# Fitting a nanobody to a helical patch on a nucleotidyltransferase

The nanobody covered a mostly helical surface of a polymerase beta nucleotidyltransferase domain-containing protein from Desulfobacteraceae bacterium IS3. Methionines, tyrosines and an adjoining loop formed a hydrophobic patch there, bordered by charged side chains. All structures and outcomes here were predicted by computation, and none was checked in the lab.

Target sequence: MEKNRISFLSIEYERKYLDMIRCMTLRIFQGHDCTIFLFGSRAEGKFQRGSDYDIGVSGLDEPTFFRLKARLSDEVEESLIPYKADVVNFDKVSEDFKNIALRNTVLWKRN

Starting nanobody: QVQLQESGGGLVQPGGSLRLSCAASGTIDDDDFMGWYRQAPGKERELVASILDDDLALYAESVEGRFTISRDNVKNTLYLQMNSLKPEDTAMYYCRDTWNGSWGQGTQVTVSS

The two are predicted to dock like this:
């Protein structure tokens, strides 16, 4: 049972983690014409401890996408955030994946 | 390139307080992540607090509730208020722009009875 691992402080920190990852993402992708959004369980607004952040990106060529994704992954890994950012190139996913993932999103950047 | 200079360290008894300062030689972008790191003898450097702008702050569990990071963007100065200090807080403390910063010389904090 994961009782004592969940506290009121961890709920406050989950909001801070989200804000921090959003800021890191927007700064790293600044200056590029792309769309960025949060999807998955964190976009539903439900508290879920242990879940990574699912970040969708569209509108970048693949080499640029991989460079920026790698930089974001490094920044999050070196931070005080205990989760990973899972960055997905939505120009390269199946239509079935899109239909499920886009049901609940939070827009972070419009190109 | 911005250079950072730490100050405010010293010798303090357990339970005491210190306030560290980090002065920048140039303008720091309001969107830059800033952090305080520490390195105890024989240990790796660790990030203990970070801040974006002047209101989004995260802390390592070991210092949560005792340390407060703050930032004055007008003065280009980063602060670390350290309360309820413990011997395990003894370390060289460094500030850094987490994106592009070099390591400075640091400021020594020693907590002993």
């Amino acid at each position: 049972m994961e009782k004592n691992r969940i506290s009121f402080l961890s709920i406050e920190y989950e909001r801070k983690y989200l804000d921090m990852i959003r800021c890191m993402t927007l700064r790293i992708f600044q200056g590029h014409d792309c769309t960025i959004f949060l999807f998955g369980s964190r976009a539903e607004g439900k508290f879920q401890r242990g879940s990574d952040y699912d970040i969708g990106v569209s509108g970048l060529d693949e080499p640029t996408f991989f460079r920026l994704k790698a930089r974001l992954s490094d920044e999050v890994e070196e931070s005080l955030i205990p989760y990973k950012a899972d960055v997905v190139n939505f120009d390269k996913v199946s239509e079935d994946f899109k239909n499920i993932a886009l049901r609940n999103t939070v827009l972070w950047k419009r190109n | 390139q911005v250079q950072l200079q730490e100050s405010g360290g010293g010798l303090v008894q357990p339970g005491g307080s210190l306030r560290l300062s980090c002065a920048a030689s140039g303008t720091i972008d309001d969107d830059d992540f800033m952090g305080w790191y520490r390195q105890a003898p024989g240990k790796e450097r660790e990030l203990v607090a970070s801040i974006l702008d002047d209101d989004l702050a995260l802390y390592a569990e070991s210092v949560e509730g005792r340390f407060t990071i703050s930032r004055d963007n007008v003065k280009n100065t980063l602060y670390l208020q350290m309360n309820s200090l413990k011997p395990e807080d003894t370390a060289m403390y460094y500030c850094r722009d987490t994106w592009n910063g070099s390591w400075g010389q640091g400021t020594q904090v020693t907590v002993s009875s």

Numbering is sequential along each chain and follows no antibody scheme. Initially, the binder's Phe33 (CDR1) and Leu52 and Leu58 (CDR2) gathered around target Met20. Binder Asp32 formed a salt bridge with target Arg27, while Trp99 in CDR3 lay against the target's Arg27, Ile28 and Arg71.

## CDR1 and CDR2 around the methionine patch

D29E in CDR1 with Y59L in CDR2 left predicted binding about the same. Position 29 only grazed target Arg27 with either acid, and position 59 kept a faint contact with target Leu80 while losing one with Tyr13. Both seemed peripheral, and the start remained the working design.

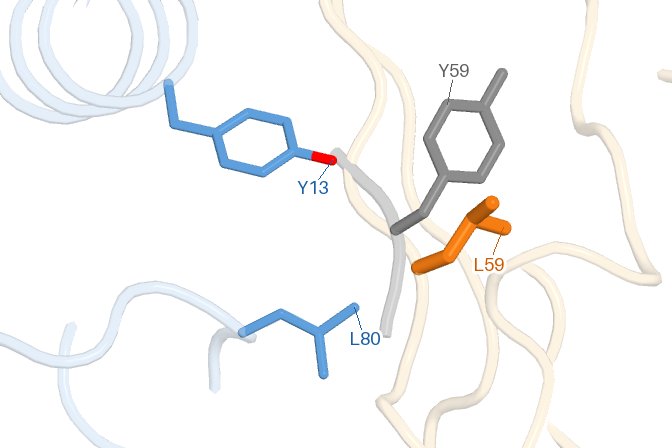
Y59L beside target Tyr13 and Leu80, with the old side chain gray, the new one orange and target residues blue. Throughout, dashed lines are the polar contacts of just the one model drawn; the text counts only contacts that most of the models share.

With F33M and the CDR2 mutation L56W, the modelled interaction got weaker. Phe33 had covered target Met20 and Met24, and Leu56 had rested on target Asp19. The variant could not be placed reliably, so crowding by tryptophan was only one possibility.

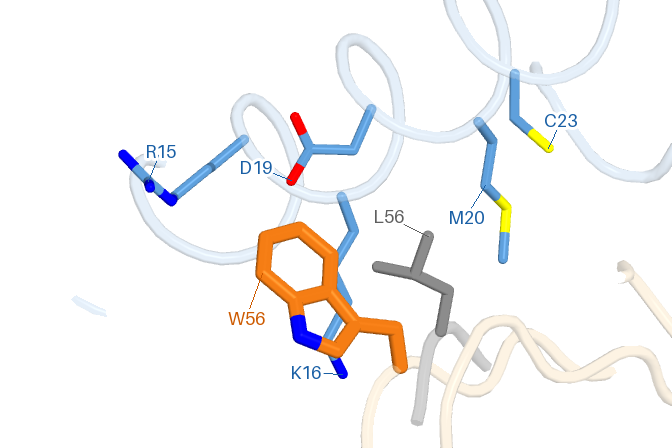
L56W near target Lys16, Asp19, Met20 and Cys23.

D31E in CDR1 plus Y59I was computed to be unfavorable. Asp31 had made a backbone hydrogen bond with target Arg27, which glutamate could in principle keep, and Tyr59 had hardly reached the target. With no dependable structure, the loss went unexplained.

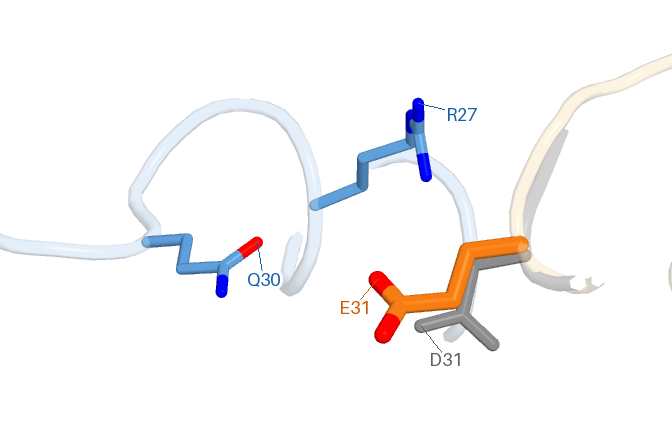
D31E overlaid on the earlier pose, beside target Arg27 and Gln30.

The D29S and F33S variant was predicted to bind more weakly. Its position was uncertain, but replacing phenylalanine with a small polar side chain plausibly left target Met20 and Met24 poorly covered.

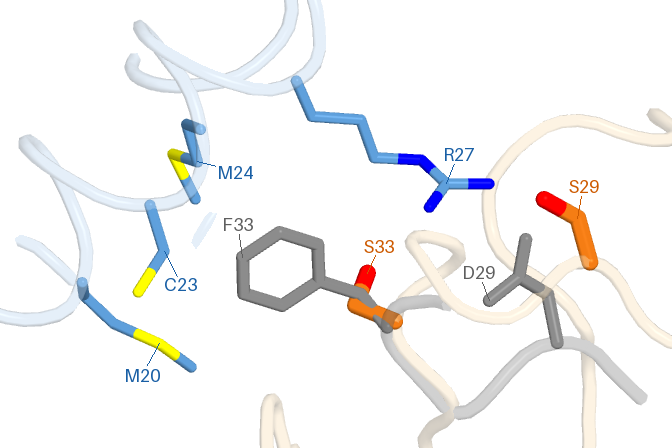
F33S and D29S on the earlier pose, with target Met20, Met24 and Arg27.

Combining S50Y and L52Q in CDR2 weakened the modelled interaction, and no clear binding mode emerged. Glutamine may have suited target Met20 and Cys23 less than leucine had, while tyrosine added bulk where Ser50 had merely brushed target Met20 and Leu80.

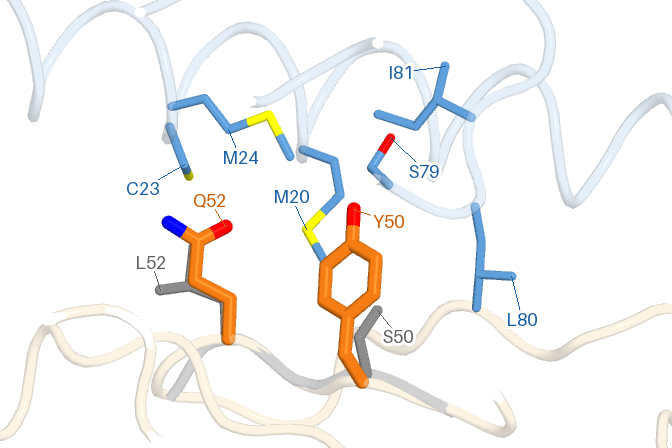
L52Q and S50Y on the earlier pose, near target Met20, Cys23 and Leu80.

L52E with L56I also gave weaker predicted binding, without a trustworthy structure. A charge against target Met20 and Cys23 would probably be costly to bury, though reshaping the side chain beside target Asp19 could have contributed.

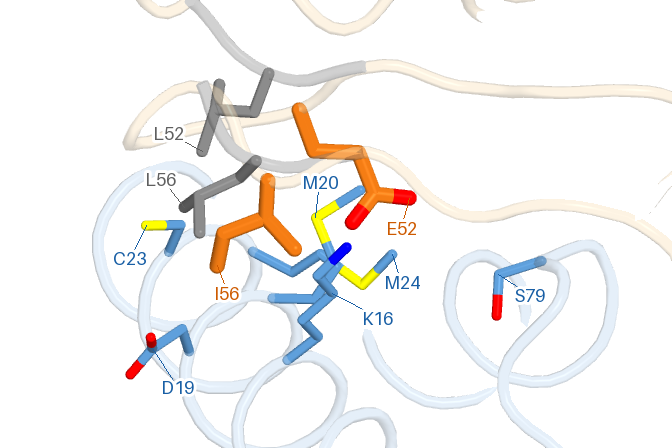
L52E and L56I on the earlier pose, with target Asp19, Met20 and Cys23.

The variant carrying F33L and Y59T was predicted to bind much more tightly. Position 33 exchanged the target's methionines for its Glu75, and binder Leu52 picked up target Met24. In CDR3, Arg96 gained a salt bridge to target Glu78, and Thr98 met target Glu75.

Thr59 only skimmed target Leu80, so a smaller but still hydrophobic residue at 33 may have let CDR3 settle closer, although neither mutation was tested alone. Both entered the working design.

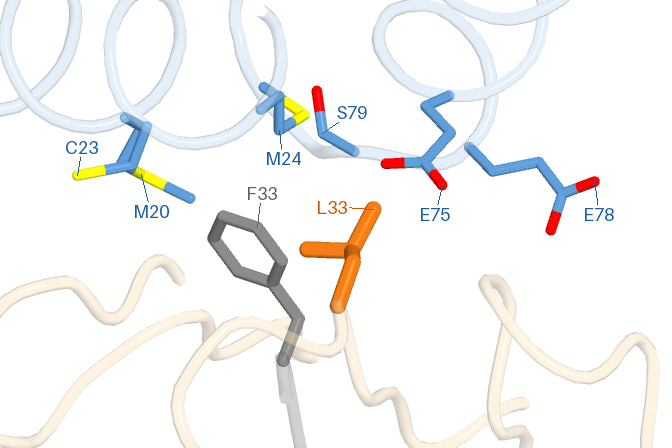
F33L among target Met20, Met24, Glu75 and Glu78.

## CDR3 and its neighboring loops

L58S with T98N made the modelled interaction far weaker and left the geometry unresolved. Leu58 had nestled among target Tyr13, Lys16, Tyr17, Met20, Leu80 and Ile81, a largely hydrophobic pocket that serine could hardly fill. Thr98's hydrogen bond to target Glu78 may also have suffered.

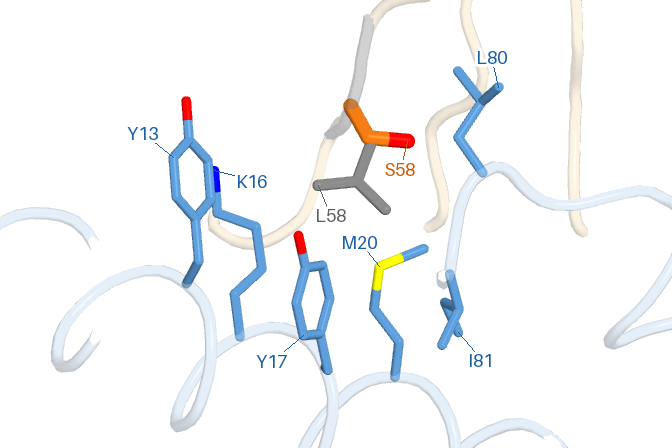
L58S on the earlier pose, amid target Tyr13, Tyr17, Met20 and Leu80.

D31A together with W99Y was computed to be favorable. Ala31 still leaned on target Arg27, suggesting that this contact needed no charge. Tyr99 kept the packing on target Arg27 and Ile28 and the backbone hydrogen bond with Arg71, but no longer packed against Arg71.

Elsewhere, binder Ser50 gained a hydrogen bond to the backbone of target Ser79, and framework Leu47 reached target Glu78, which lost its hydrogen bond from binder Thr98. The smaller ring perhaps allowed this adjustment. Both mutations were carried forward.

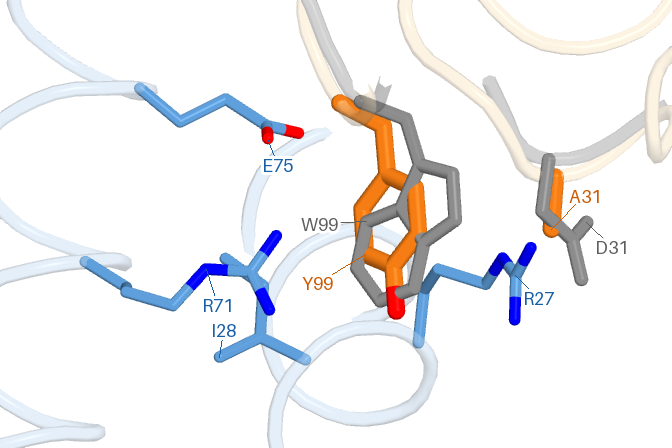
W99Y and D31A with target Arg27, Ile28, Arg71 and Glu75.

For L56V plus T98S, predicted binding was much weaker. Position 56 traded target Asp19 for Lys16 while keeping Met20, and position 98 moved from target Glu78 to Glu75. Binder Tyr37 and Leu47 lost target Glu78, and binder Leu33 lost target Glu75, suggesting that two small truncations had shifted the wider interface.

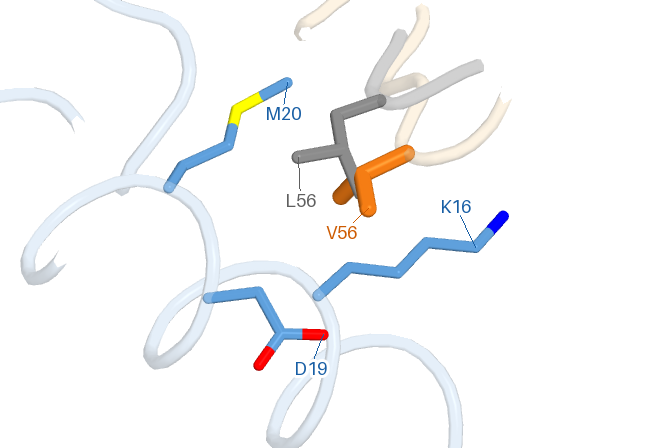
L56V beside target Lys16, Asp19 and Met20.

D32N and L33I in CDR1 were computed to be strongly unfavorable. Neutral Asn32 reduced the salt bridge with target Arg27 to a hydrogen bond. Ile33 kept target Met24, which Leu33 had by then reached, but lost Glu75 and Ser79. Either the missing charge or isoleucine's branching near the backbone could have been responsible.

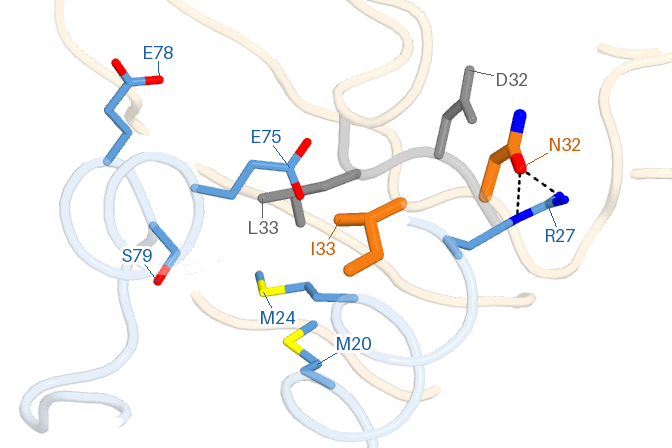
L33I and D32N with target Met24, Arg27, Glu75 and Ser79.

Pairing L58Q with Y99R greatly weakened the modelled interaction, and no convincing complex formed. Glutamine put a polar amide at the binder's pocket-filling position, while arginine risked repulsion from target Arg27 and Arg71.

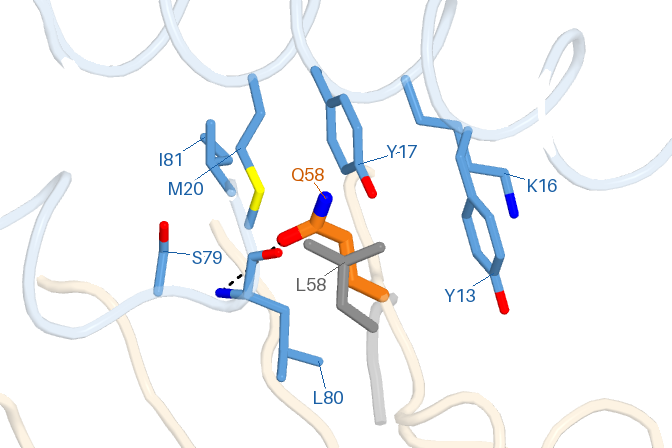
L58Q near target Tyr13, Tyr17, Met20 and Leu80.

The L33G and R96T variant was predicted to bind far more weakly. Its placement was unreliable, but glycine had no side chain to cover target Met24, Glu75 and Ser79, and threonine could not replace the salt bridge to target Glu78.

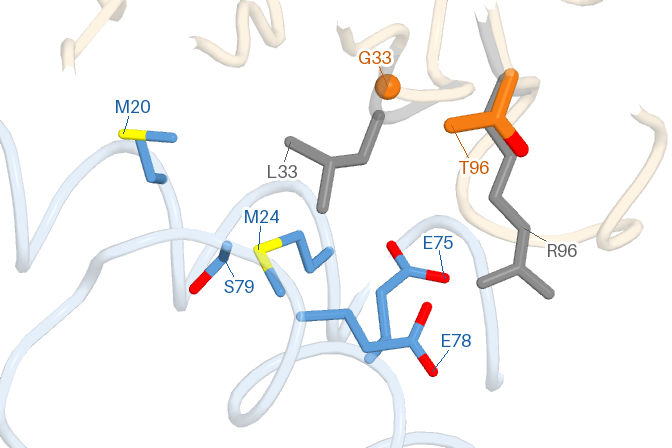
L33G and R96T on the earlier pose, with target Met24, Glu75 and Glu78.

With L52F and Y99L, the modelled interaction became much weaker. Phe52 added target Met20 and Arg27 to its contacts, whereas Leu99 lost tyrosine's hold on target Arg27 and Ile28 and scarcely reached Arg71 and Glu75. Binder Asp32's salt bridge disappeared, as did framework contacts with target Glu78. Extra packing at 52 apparently failed to offset these losses, and may have caused some.

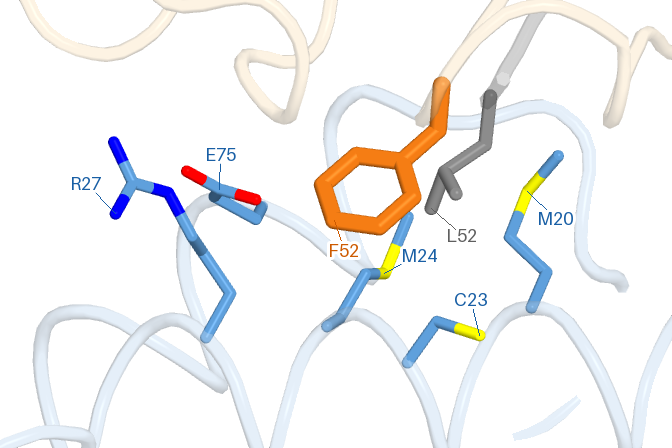
L52F against target Met20, Cys23, Met24 and Arg27.

A31Y with Y99R was computed to be unfavorable. Tyr31 added a backbone hydrogen bond with target Arg27, but Arg99 found no lasting partner, and binder Asp29 and Asp32 both lost their salt bridges to that target arginine. Bulk at 31 or positive charge at 99 could have disturbed this cluster.

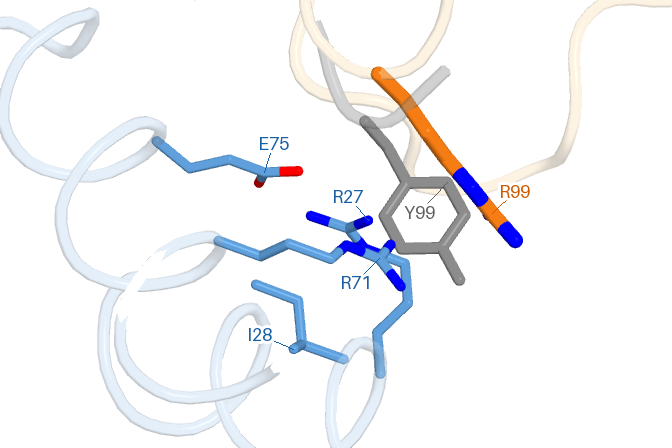
Y99R near target Arg27, Ile28, Arg71 and Glu75.

## CDR2 and CDR3 around the target's loop

S50P plus L58A gave far weaker predicted binding and no well-defined complex. Proline lacked the hydroxyl that Ser50 could offer the backbone of target Ser79, and alanine probably left the pocket beside target Leu80 underfilled.

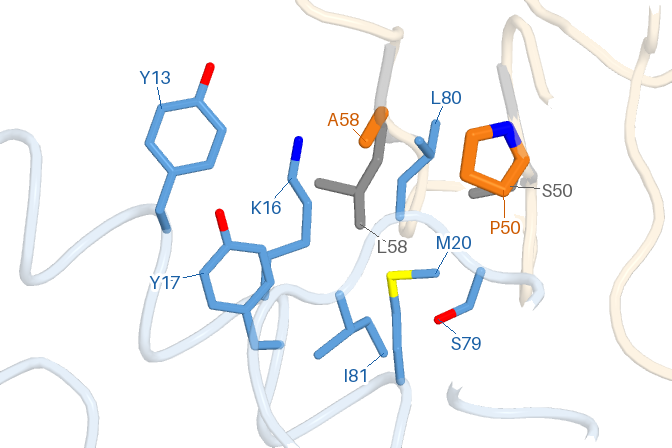
L58A and S50P on the earlier pose, with target Tyr17, Met20, Ser79 and Leu80.

L58F and R96Y together were computed to be highly unfavorable, with the arrangement left in doubt. Phenylalanine may have fitted the leucine pocket poorly, but losing the charge that paired with target Glu78 could also explain the result.

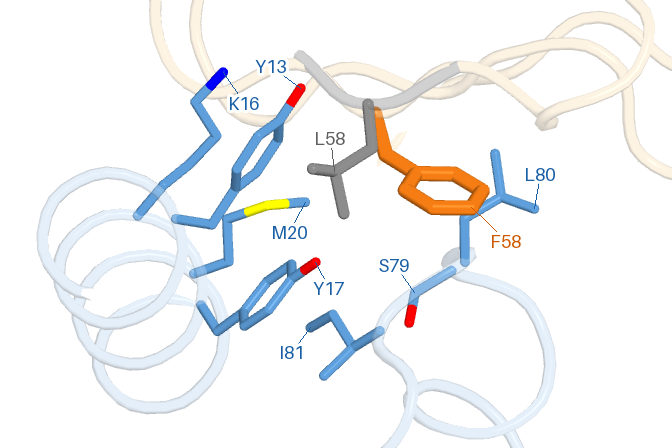
L58F on the earlier pose, among target Tyr13, Tyr17, Met20 and Ile81.

The modelled interaction got far weaker with S50Y and Y99E. No reliable structure showed why. Tyrosine may have crowded target Ser79, and glutamate, despite the nearby arginines, lacked a ring to lay against target Arg27 and Ile28.

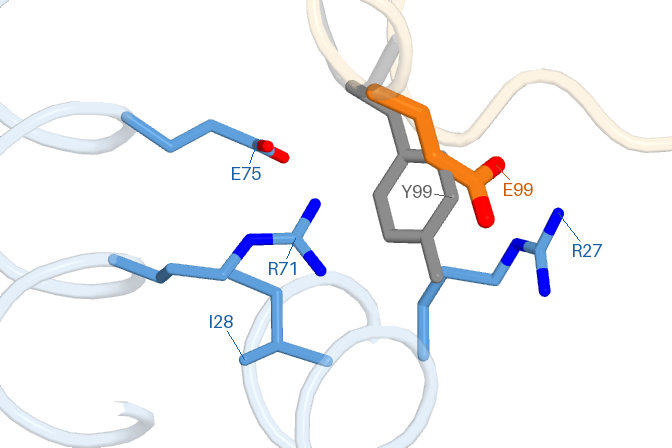
Y99E on the earlier pose, beside target Arg27, Ile28 and Arg71.

The variant with L52V and T98S was predicted to bind more tightly. Val52 retained target Cys23 and Met24 with less bulk, while Ser98 touched target Glu75 and hydrogen-bonded to Glu78. Binder Leu33 and Arg96 gained packing on target Glu78, although binder Tyr37 lost its hydrogen bond there, and Tyr99 added a backbone hydrogen bond with target Glu75.

Because T98S had also appeared in a much weaker predicted binder alongside L56V, the accompanying mutation seemed to matter. L52V and T98S were both kept.

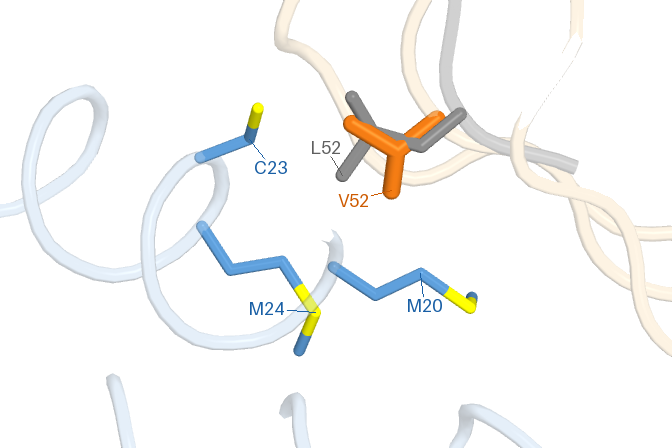
L52V beside target Met20, Cys23 and Met24.

## The whole interface

That last variant was the best overall and was predicted to bind much more tightly than the start, with a confidently modelled interface. It carried D31A, F33L, L52V, Y59T, T98S and W99Y.

Final nanobody: QVQLQESGGGLVQPGGSLRLSCAASGTIDDADLMGWYRQAPGKERELVASIVDDDLALTAESVEGRFTISRDNVKNTLYLQMNSLKPEDTAMYYCRDSYNGSWGQGTQVTVSS

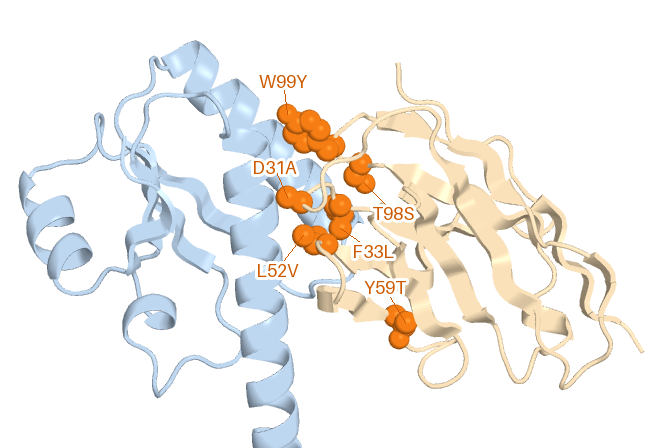
The final complex, with the target pale blue, the binder pale orange and side chains that differ from the start as orange spheres.

Since mutations came in pairs, preferences at single positions remained inferences. The predictions favored a center of moderately sized aliphatic binder residues: Leu58 in the pocket by target Tyr17 and Leu80, Leu33 between target Met24 and Glu75, Val52 on target Cys23 and Met24, and Leu56 over target Asp19 and Met20.

Around that center, they favored binder Asp29 and Asp32 pairing with target Arg27, and an aromatic residue at binder position 99 lying on target Arg27 and Ile28. Binder Arg96 and Ser98 engaged target Glu78, and a small Ser50 bonded to the backbone of target Ser79. The changes to avoid in the binder, by these predictions, were polar or tiny residues in the hydrophobic center, aromatic bulk at 33, 50, 52, 56 or 58, a charge at 99, and loss of the charge at 32 or 96.